The target is an SMI1/KNR4 family protein from Actinomycetota.

Target sequence: MRDVVTLAAEALADAGAWLEPGLSGAELSAVQAKWGIVFCADHAALLSIGVPVGDGWLDWRHDPDEKVRERLRAPVDGLLFDVTHNEFWPASWGERPADGEAATERAATVLAGWPRLLPLFGHRYLPAGPYPTPSPVLSVVQSDVIWYGSDLLEWVQREFLGVPLPGHTARPDIANWSWLADGYDDYDL

Starting binder: MARTIEISKRMRKIIIKEAEKLGIPVEFVLDENGNLSPEKQEVIRKHASKSEVFEYIAKYLPNP

Backbone model:
Amino acid sequence: MRDVVTLAAEALADAGAWLEPGLSGAELSAVQAKWGIVFCADHAALLSIGVPVGDGWLDWRHDPDEKVRERLRAPVDGLLFDVTHNEFWPASWGERPADGEAATERAATVLAGWPRLLPLFGHRYLPAGPYPTPSPVLSVVQSDVIWYGSDLLEWVQREFLGVPLPGHTARPDIANWSWLADGYDDYDL
Amino acid sequence: MARTIEISKRMRKIIIKEAEKLGIPVEFVLDENGNLSPEKQEVIRKHASKSEVFEYIAKYLPNP
């Protein structure tokens, strides 16, 4: 039985994604060192099979540094947008400062301690490593955080093939991102 | 072809509050299941110039 990541890569190609040659071990190490990141095992495996490029994808080999930087910051930037514009303030953060800049700085400090999410495609993310296989996919737009697949194959099927997701399954916590996705804090936010 | 986008309760609250602020009936920006059908996505796009909130959301909507 072939693994989920190999099946996901084949499904991407069948759906018309353009896959550049996969990252070598040396290339993968260099990307991780350059950006100070660790890909989870499933993400690293995907990128070793092939680097998807084109609209919505991040080309880890060739895209301009500013684009990569922006994509890496996007999950936190979206939450800070909701702090500023949409009253996003989890109860666990304590009393919101009255001064808007102070509130944003407090939120940025707290969010810096959250686990990192790494860009997969568009606004879909994988947890940074180490993280158990299979890794789930999260959709993150501002404080709208949704489970978008229990593994990469399920994600490809939803994203590119229109297959509805099955029911949500238990998986290792991605700290506060999981709480947003599961809605545990909806009335405490 | 754009398809219906499923959103969280939190995003529904954001959209409802912004629609109320702009004087837009909620049924113009959310479908009966609380999601974003292609028609509702287009209403959000049309109001993006008047709303930083809808402008930010529109960045993530698929092309029509």
């Amino acid at each position: 039985m072939r693994d989920v990541v190999t099946l996901a890569a084949e499904a991407l190609a069948d759906a018309g994604a353009w896959l550049e040659p996969g990252l070598s071990g040396a290339e993968l190490s260099a990307v991780q060192a350059k950006w100070g990141i660790v890909f989870c095992a499933d993400h690293a495996a995907l990128l070793s099979i092939g680097v998807p490029v084109g609209d919505g994808w991040l080309d880890w080999r060739h895209d301009p540094d500013e684009k990569v930087r922006e994509r890496l910051r996007a999950p936190v930037d979206g939450l800070l947008f909701d702090v500023t514009h949409n009253e996003f303030w989890p109860a666990s953060w304590g009393e919101r400062p009255a001064d808007g800049e102070a509130a944003t700085e407090r939120a940025a400090t707290v969010l810096a301690g959250w686990p990192r999410l790494l860009p997969l495609f568009g606004h879909r993310y994988l947890p940074a490593g180490p993280y158990p296989t299979p890794s789930p996919v999260l959709s993150v737009v501002q404080s709208d955080v949704i489970w978008y697949g229990s593994d990469l194959l399920e994600w490809v099927q939803r994203e590119f093939l229109g297959v509805p997701l099955p029911g949500h399954t238990a998986r290792p916590d991605i700290a506060n991102w999981s709480w947003l996705a599961d809605g545990y804090d909806d009335y405490d936010l | 072809m754009a398809r219906t986008i499923e959103i969280s309760k939190r995003m529904r609250k954001i959209i409802i509050k912004e629609a109320e602020k702009l004087g837009i009936p909620v049924e113009f920006v959310l479908d009966e299941n609380g999601n974003l059908s292609p028609e509702k996505q287009e209403v959000i796009r049309k109001h993006a110039s008047k709303s930083e909130v809808f402008e930010y959301i529109a960045k993530y909507l698929p092309n029509p």

All structures and outcomes here are computed predictions, plausible but unverified by measurement.

## Variant 1: E6G

What E6G is predicted to do to binding, relative to the starting binder, is reduce it. E6, in the binder's opening loop, forms a salt bridge with target R158, whereas glycine only grazes target I146. The lost charge pair is the likely cost, perhaps along with a floppier backbone. E6 stays.

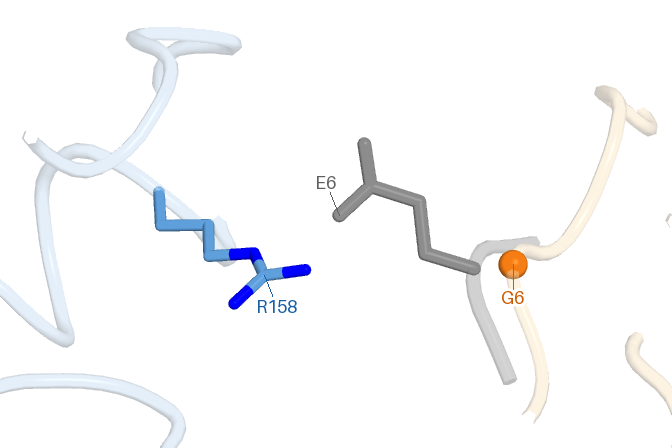
E6G near target R158, with the old side chain in gray, the new one in orange and target residues in blue. Only one of the repeated predictions is pictured each time, with dashes for its possible hydrogen bonds; the text follows the consensus of the predictions, so the two can differ.

## Variant 2: K9L and R10F

After K9L and R10F, the binder is expected to show a loss in affinity. In helix 1, leucine gives up K9's faint contact with target D186. Phenylalanine rests against target F88 and S143 as R10 does, but cannot keep its salt bridge to D186. Two hydrophobic side chains may suit this acidic loop poorly, though their effects cannot be separated. Neither is kept.

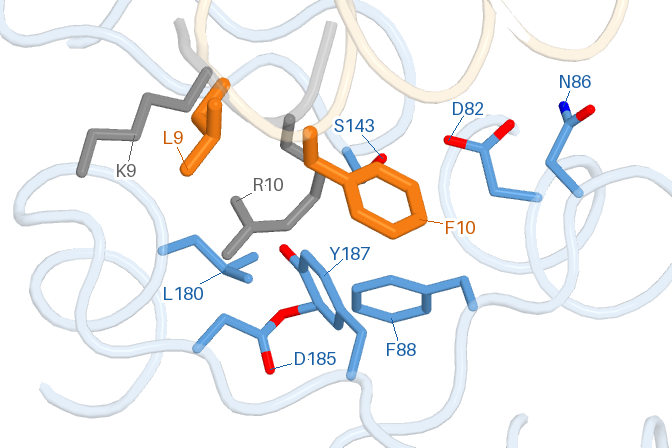
R10F and K9L, with target residues including F88, S143 and D185.

## Variant 3: L61Y

The modeled complex suggests that L61Y tightens binding to the target. L61, in the loop after helix 3, has no lasting target contact. Tyrosine lies against target V141 and D144 and hydrogen bonds to D144. Its larger, polar-tipped ring seems to reach surface that leucine misses, outweighing the loss of binder R10's contact with target F88. This becomes the running best.

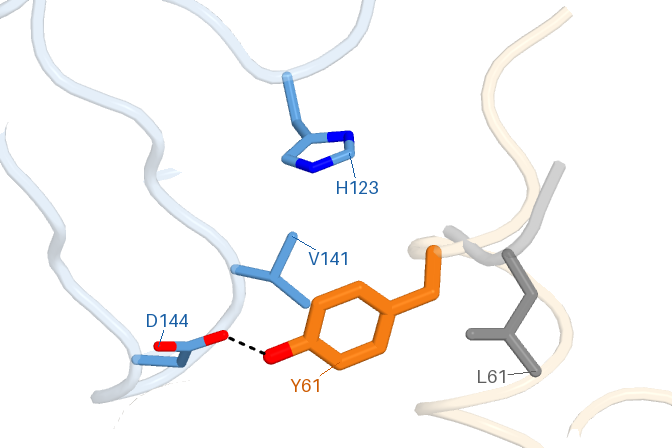
L61Y beside target H123, V141 and D144.

## Variant 4: E52V

The binder is altered by E52V. Its predicted grip on the target stays about as it was. E52, in helix 3, both touches and hydrogen bonds to target H85, and valine keeps only the packing. The hydrogen bond therefore appears to add little. E52 stays.

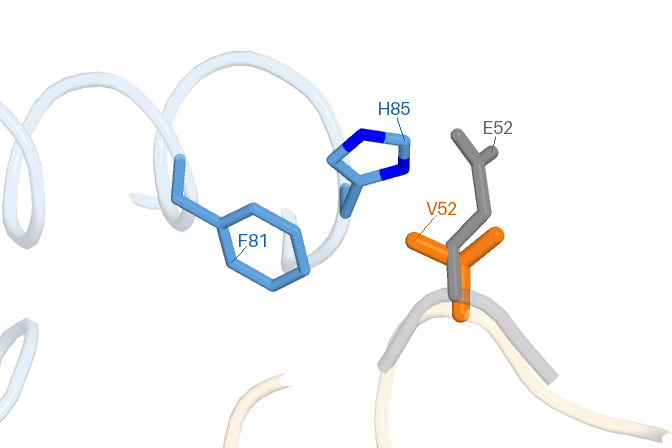
E52V next to target F81 and H85.

## Variant 5: Y60Q

The model suggests that Y60Q leaves affinity higher than before. In the running best, Y60 of helix 3 hydrogen bonds to target E70. Glutamine instead settles against target H123 and V141, with a backbone-mediated hydrogen bond to H123. The slimmer, flexible side chain may fit better beside binder Y61, even though Y61 loses its hydrogen bond to target D144. Y60Q joins L61Y in the running best.

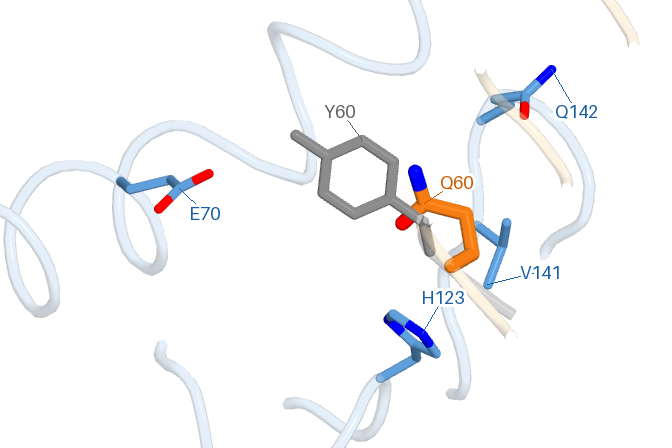
Y60Q among target E70, H123, V141 and Q142.

## Variant 6: R10K and V53T

Computationally, the binder carrying R10K and V53T binds unfavorably compared with the running best. R10 hydrogen bonds to the backbone of target S143 and Y184 and pairs with target D186. Lysine keeps the charge but retains only the packing on S143. In helix 3, V53 sits against target N86, while the more polar threonine merely brushes F81, H85 and N86. Either loss could be responsible, and new contacts from binder M11 and Y61 do not compensate. Both mutations are dropped.

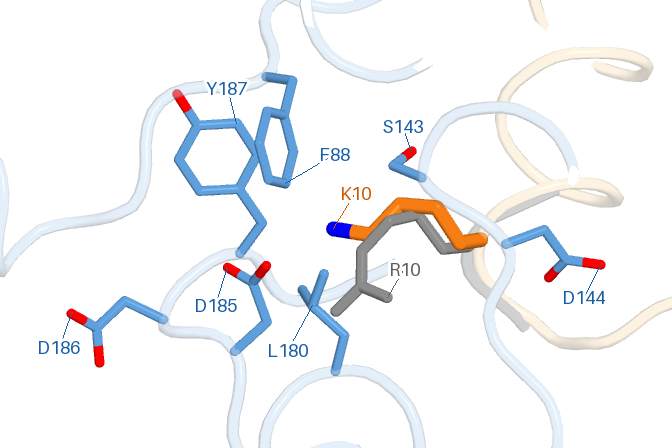
R10K, with target residues including S143, D144 and D186.

## Variant 7: E52Q

What E52Q does to predicted binding is essentially nothing. Like valine, glutamine stays against target H85 without the hydrogen bond. Neither that bond nor the negative charge seems necessary at binder position 52. The running best is unchanged.

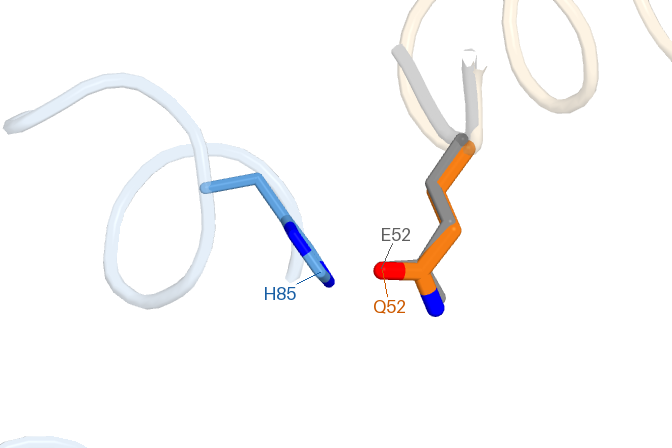
E52Q beside target H85.

## Variant 8: Q41L and S49E

After Q41L and S49E, the binder is predicted to show a gain in affinity. Both positions lie in helix 2, and neither holds a target contact before or after, so the contacts do not explain the result. Leucine and glutamate both favor helices and might steady the binder's fold, but neither can be credited alone. Both are carried forward.

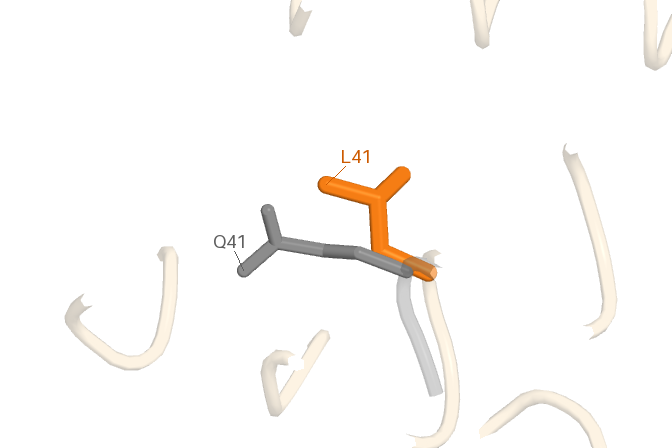
Q41L, with no target residue near enough to be drawn.

## Variant 9: Q60N

The modeled complex suggests that Q60N loosens binding. Asparagine has the same amide as Q60 on a chain one carbon shorter. It loses the hydrogen bond to target H123 and only skims H123, V141 and Q142, so reach probably matters. Binder Y61 regains its hydrogen bond to target D144, but that is not enough. Q60 stays.

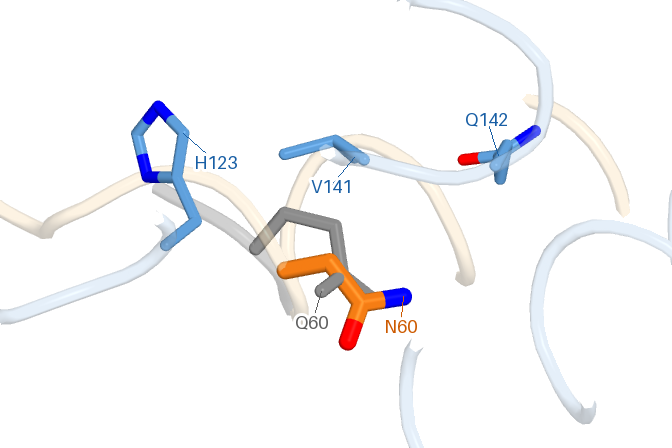
Q60N near target H123, V141 and Q142.

## Variant 10: Q60Y

The binder is altered by Q60Y, restoring the original residue. Its modeled grip is thereby loosened. Tyrosine makes only glancing contact with target E70, H123 and V141, and the hydrogen bond to H123 disappears. Binder Y61 again bonds to target D144 without rescuing the variant. With a shorter and a bulkier residue both falling behind, glutamine's fit seems specific, and it is retained.

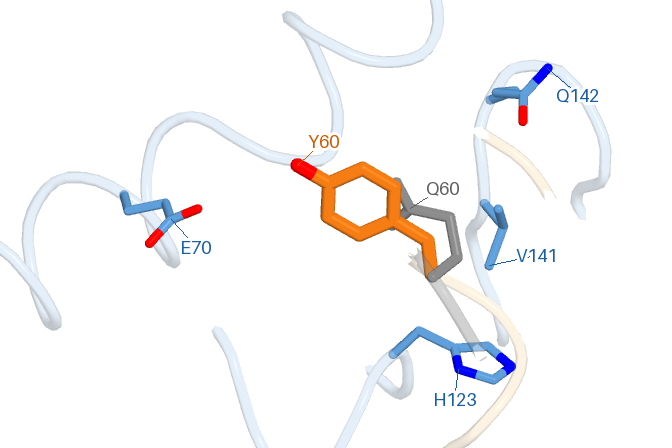
Q60Y among target E70, H123, V141 and Q142.

## Variant 11: K13R

The model suggests that K13R leaves affinity about where it was. K13, in helix 1, sits at the margin of target Y187 and L189. Arginine makes fuller contact with L189, but this peripheral packing apparently adds little. K13 stays.

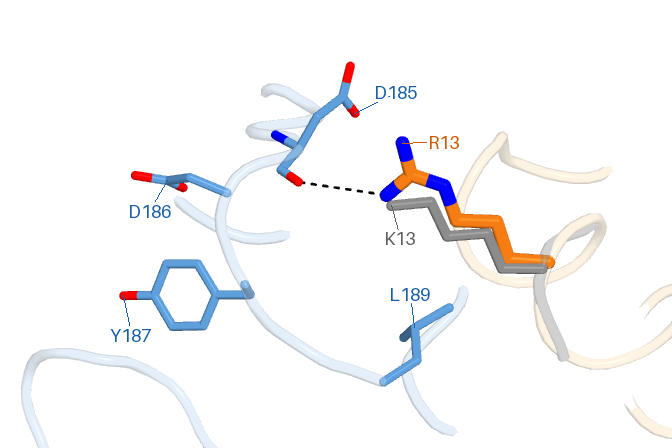
K13R, with target D185, D186, Y187 and L189.

## Variant 12: S8D and I14R

Computationally, the binder carrying S8D and I14R binds far less favorably than the running best. S8, just before helix 1, hydrogen bonds to target D144 through both backbone and side chain. Aspartate keeps the backbone bond but sets a negative charge beside D144. In helix 1, I14 rests on target N86; arginine keeps that contact and adds a salt bridge to target D82 and a hydrogen bond to S143, while binder V53 loses its hold on N86.

Charge repulsion is a plausible cause, although crowding by arginine may contribute. Neither mutation is kept.

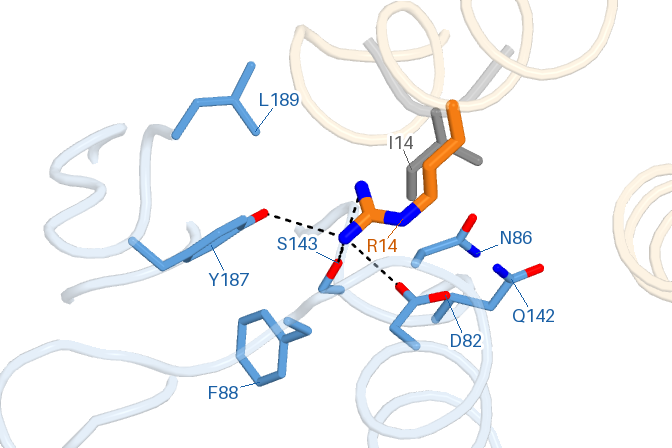
I14R, with target residues including D82, N86 and S143.

## Variant 13: K9R and R10N

What K9R and R10N are predicted to do to binding is essentially nothing. In the running best, K9 holds the salt bridge to target D186, which R9 gives up. N10 loses R10's contacts with target Y184 and L189, but keeps the hydrogen bond to the S143 backbone and adds packing and a backbone hydrogen bond with target D144. Binder M11 also gains contacts with target V141 and D144, so gains may offset losses. The pair is not adopted.

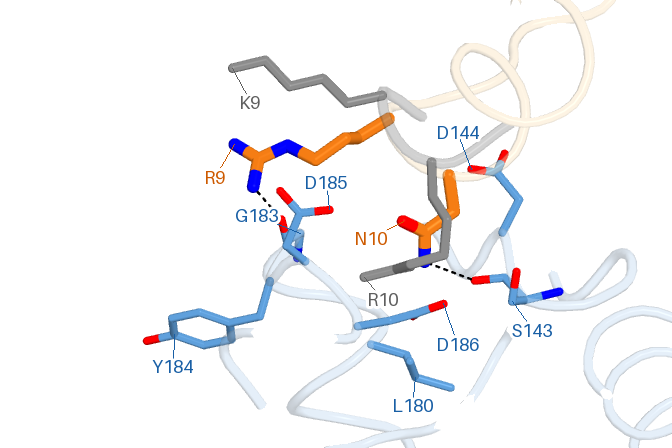
R10N and K9R, with target residues including S143, D144, Y184 and D186.

## Variant 14: I7V

After I7V, the binder is expected to show parity in affinity with the running best. Both side chains, in the opening loop, only graze target D144 and I146, so one carbon fewer probably matters little. New hydrogen bonds from binder E6 to target Y148, and from binder R10 and M11 to D144, bring no clear benefit. I7 stays.

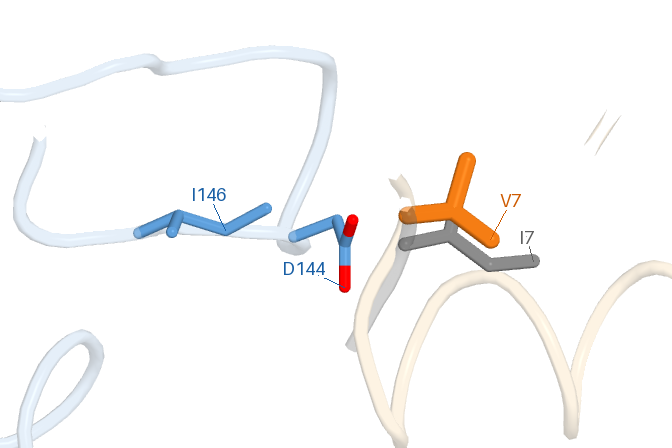
I7V near target D144 and I146.

## Variant 15: R10T and K13H

The modeled complex suggests that R10T with K13H does not appreciably change binding. Threonine loses R10's hydrogen bonds but nestles against target S143, D144 and Y184. Histidine picks up target L189, and binder M11 again gains contacts with target V141 and D144. As with asparagine, a small polar residue at position 10 seems tolerable when neighbors take up contacts. Neither mutation is kept.

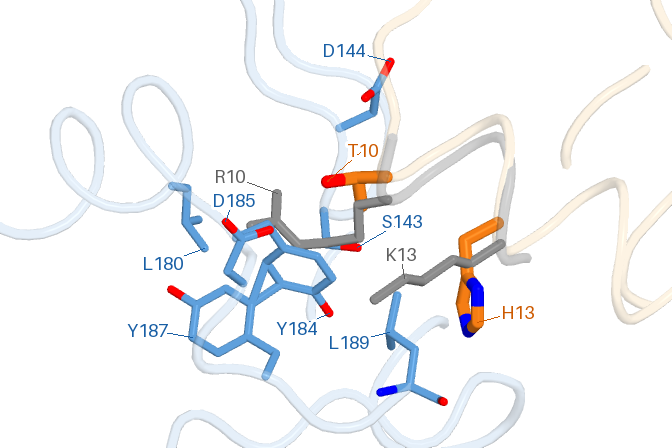
R10T and K13H, with target residues including S143, D144, Y184 and L189.

## The final design

The overall best is variant 8, carrying Q41L, S49E, Y60Q and L61Y. It is predicted to bind far better than the starting binder, with a confidently modeled interface.

Final binder: MARTIEISKRMRKIIIKEAEKLGIPVEFVLDENGNLSPEKLEVIRKHAEKSEVFEYIAKQYPNP

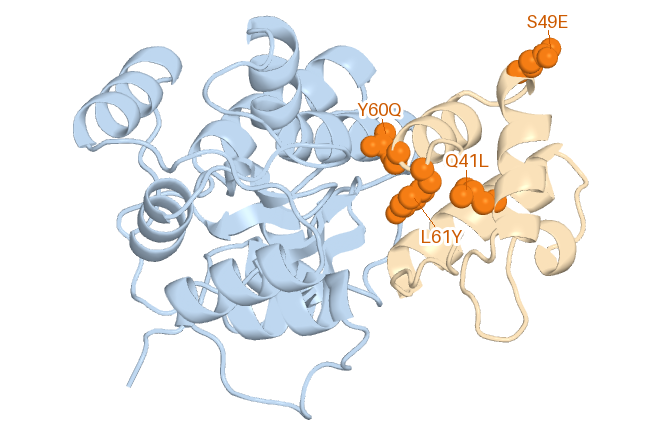
The final complex, with the target in pale blue, the binder in pale orange and side chains that differ from the start as orange spheres.

## What this target wants

The predictions favor a binder that covers target H123 and V141 with glutamine at position 60 and tyrosine at 61. Asparagine or tyrosine at 60 does worse. They also favor an acid at 6 facing target R158, and leucine at 41 with glutamate at 49, tested only together and away from the interface.

Around target S143 and D144, the favored arrangement is a small, neutral hydrogen bond donor at binder position 8 and arginine at 10, although asparagine and threonine at 10 hold level in paired mutations. Binder I14 and V53 supply hydrophobic contact with target N86. Binder M11 on target Q142 and D144, K17 paired with E87, and Y56 on G78, F81 and Q142 also carry the modeled interface, but are never varied. Positions 7, 13 and 52 tolerate the substitutions tried.

The combinations to avoid are hydrophobic residues at both 9 and 10, lysine at 10 with threonine at 53, and above all aspartate at 8 with arginine at 14, where new polar contacts accompany the largest predicted loss.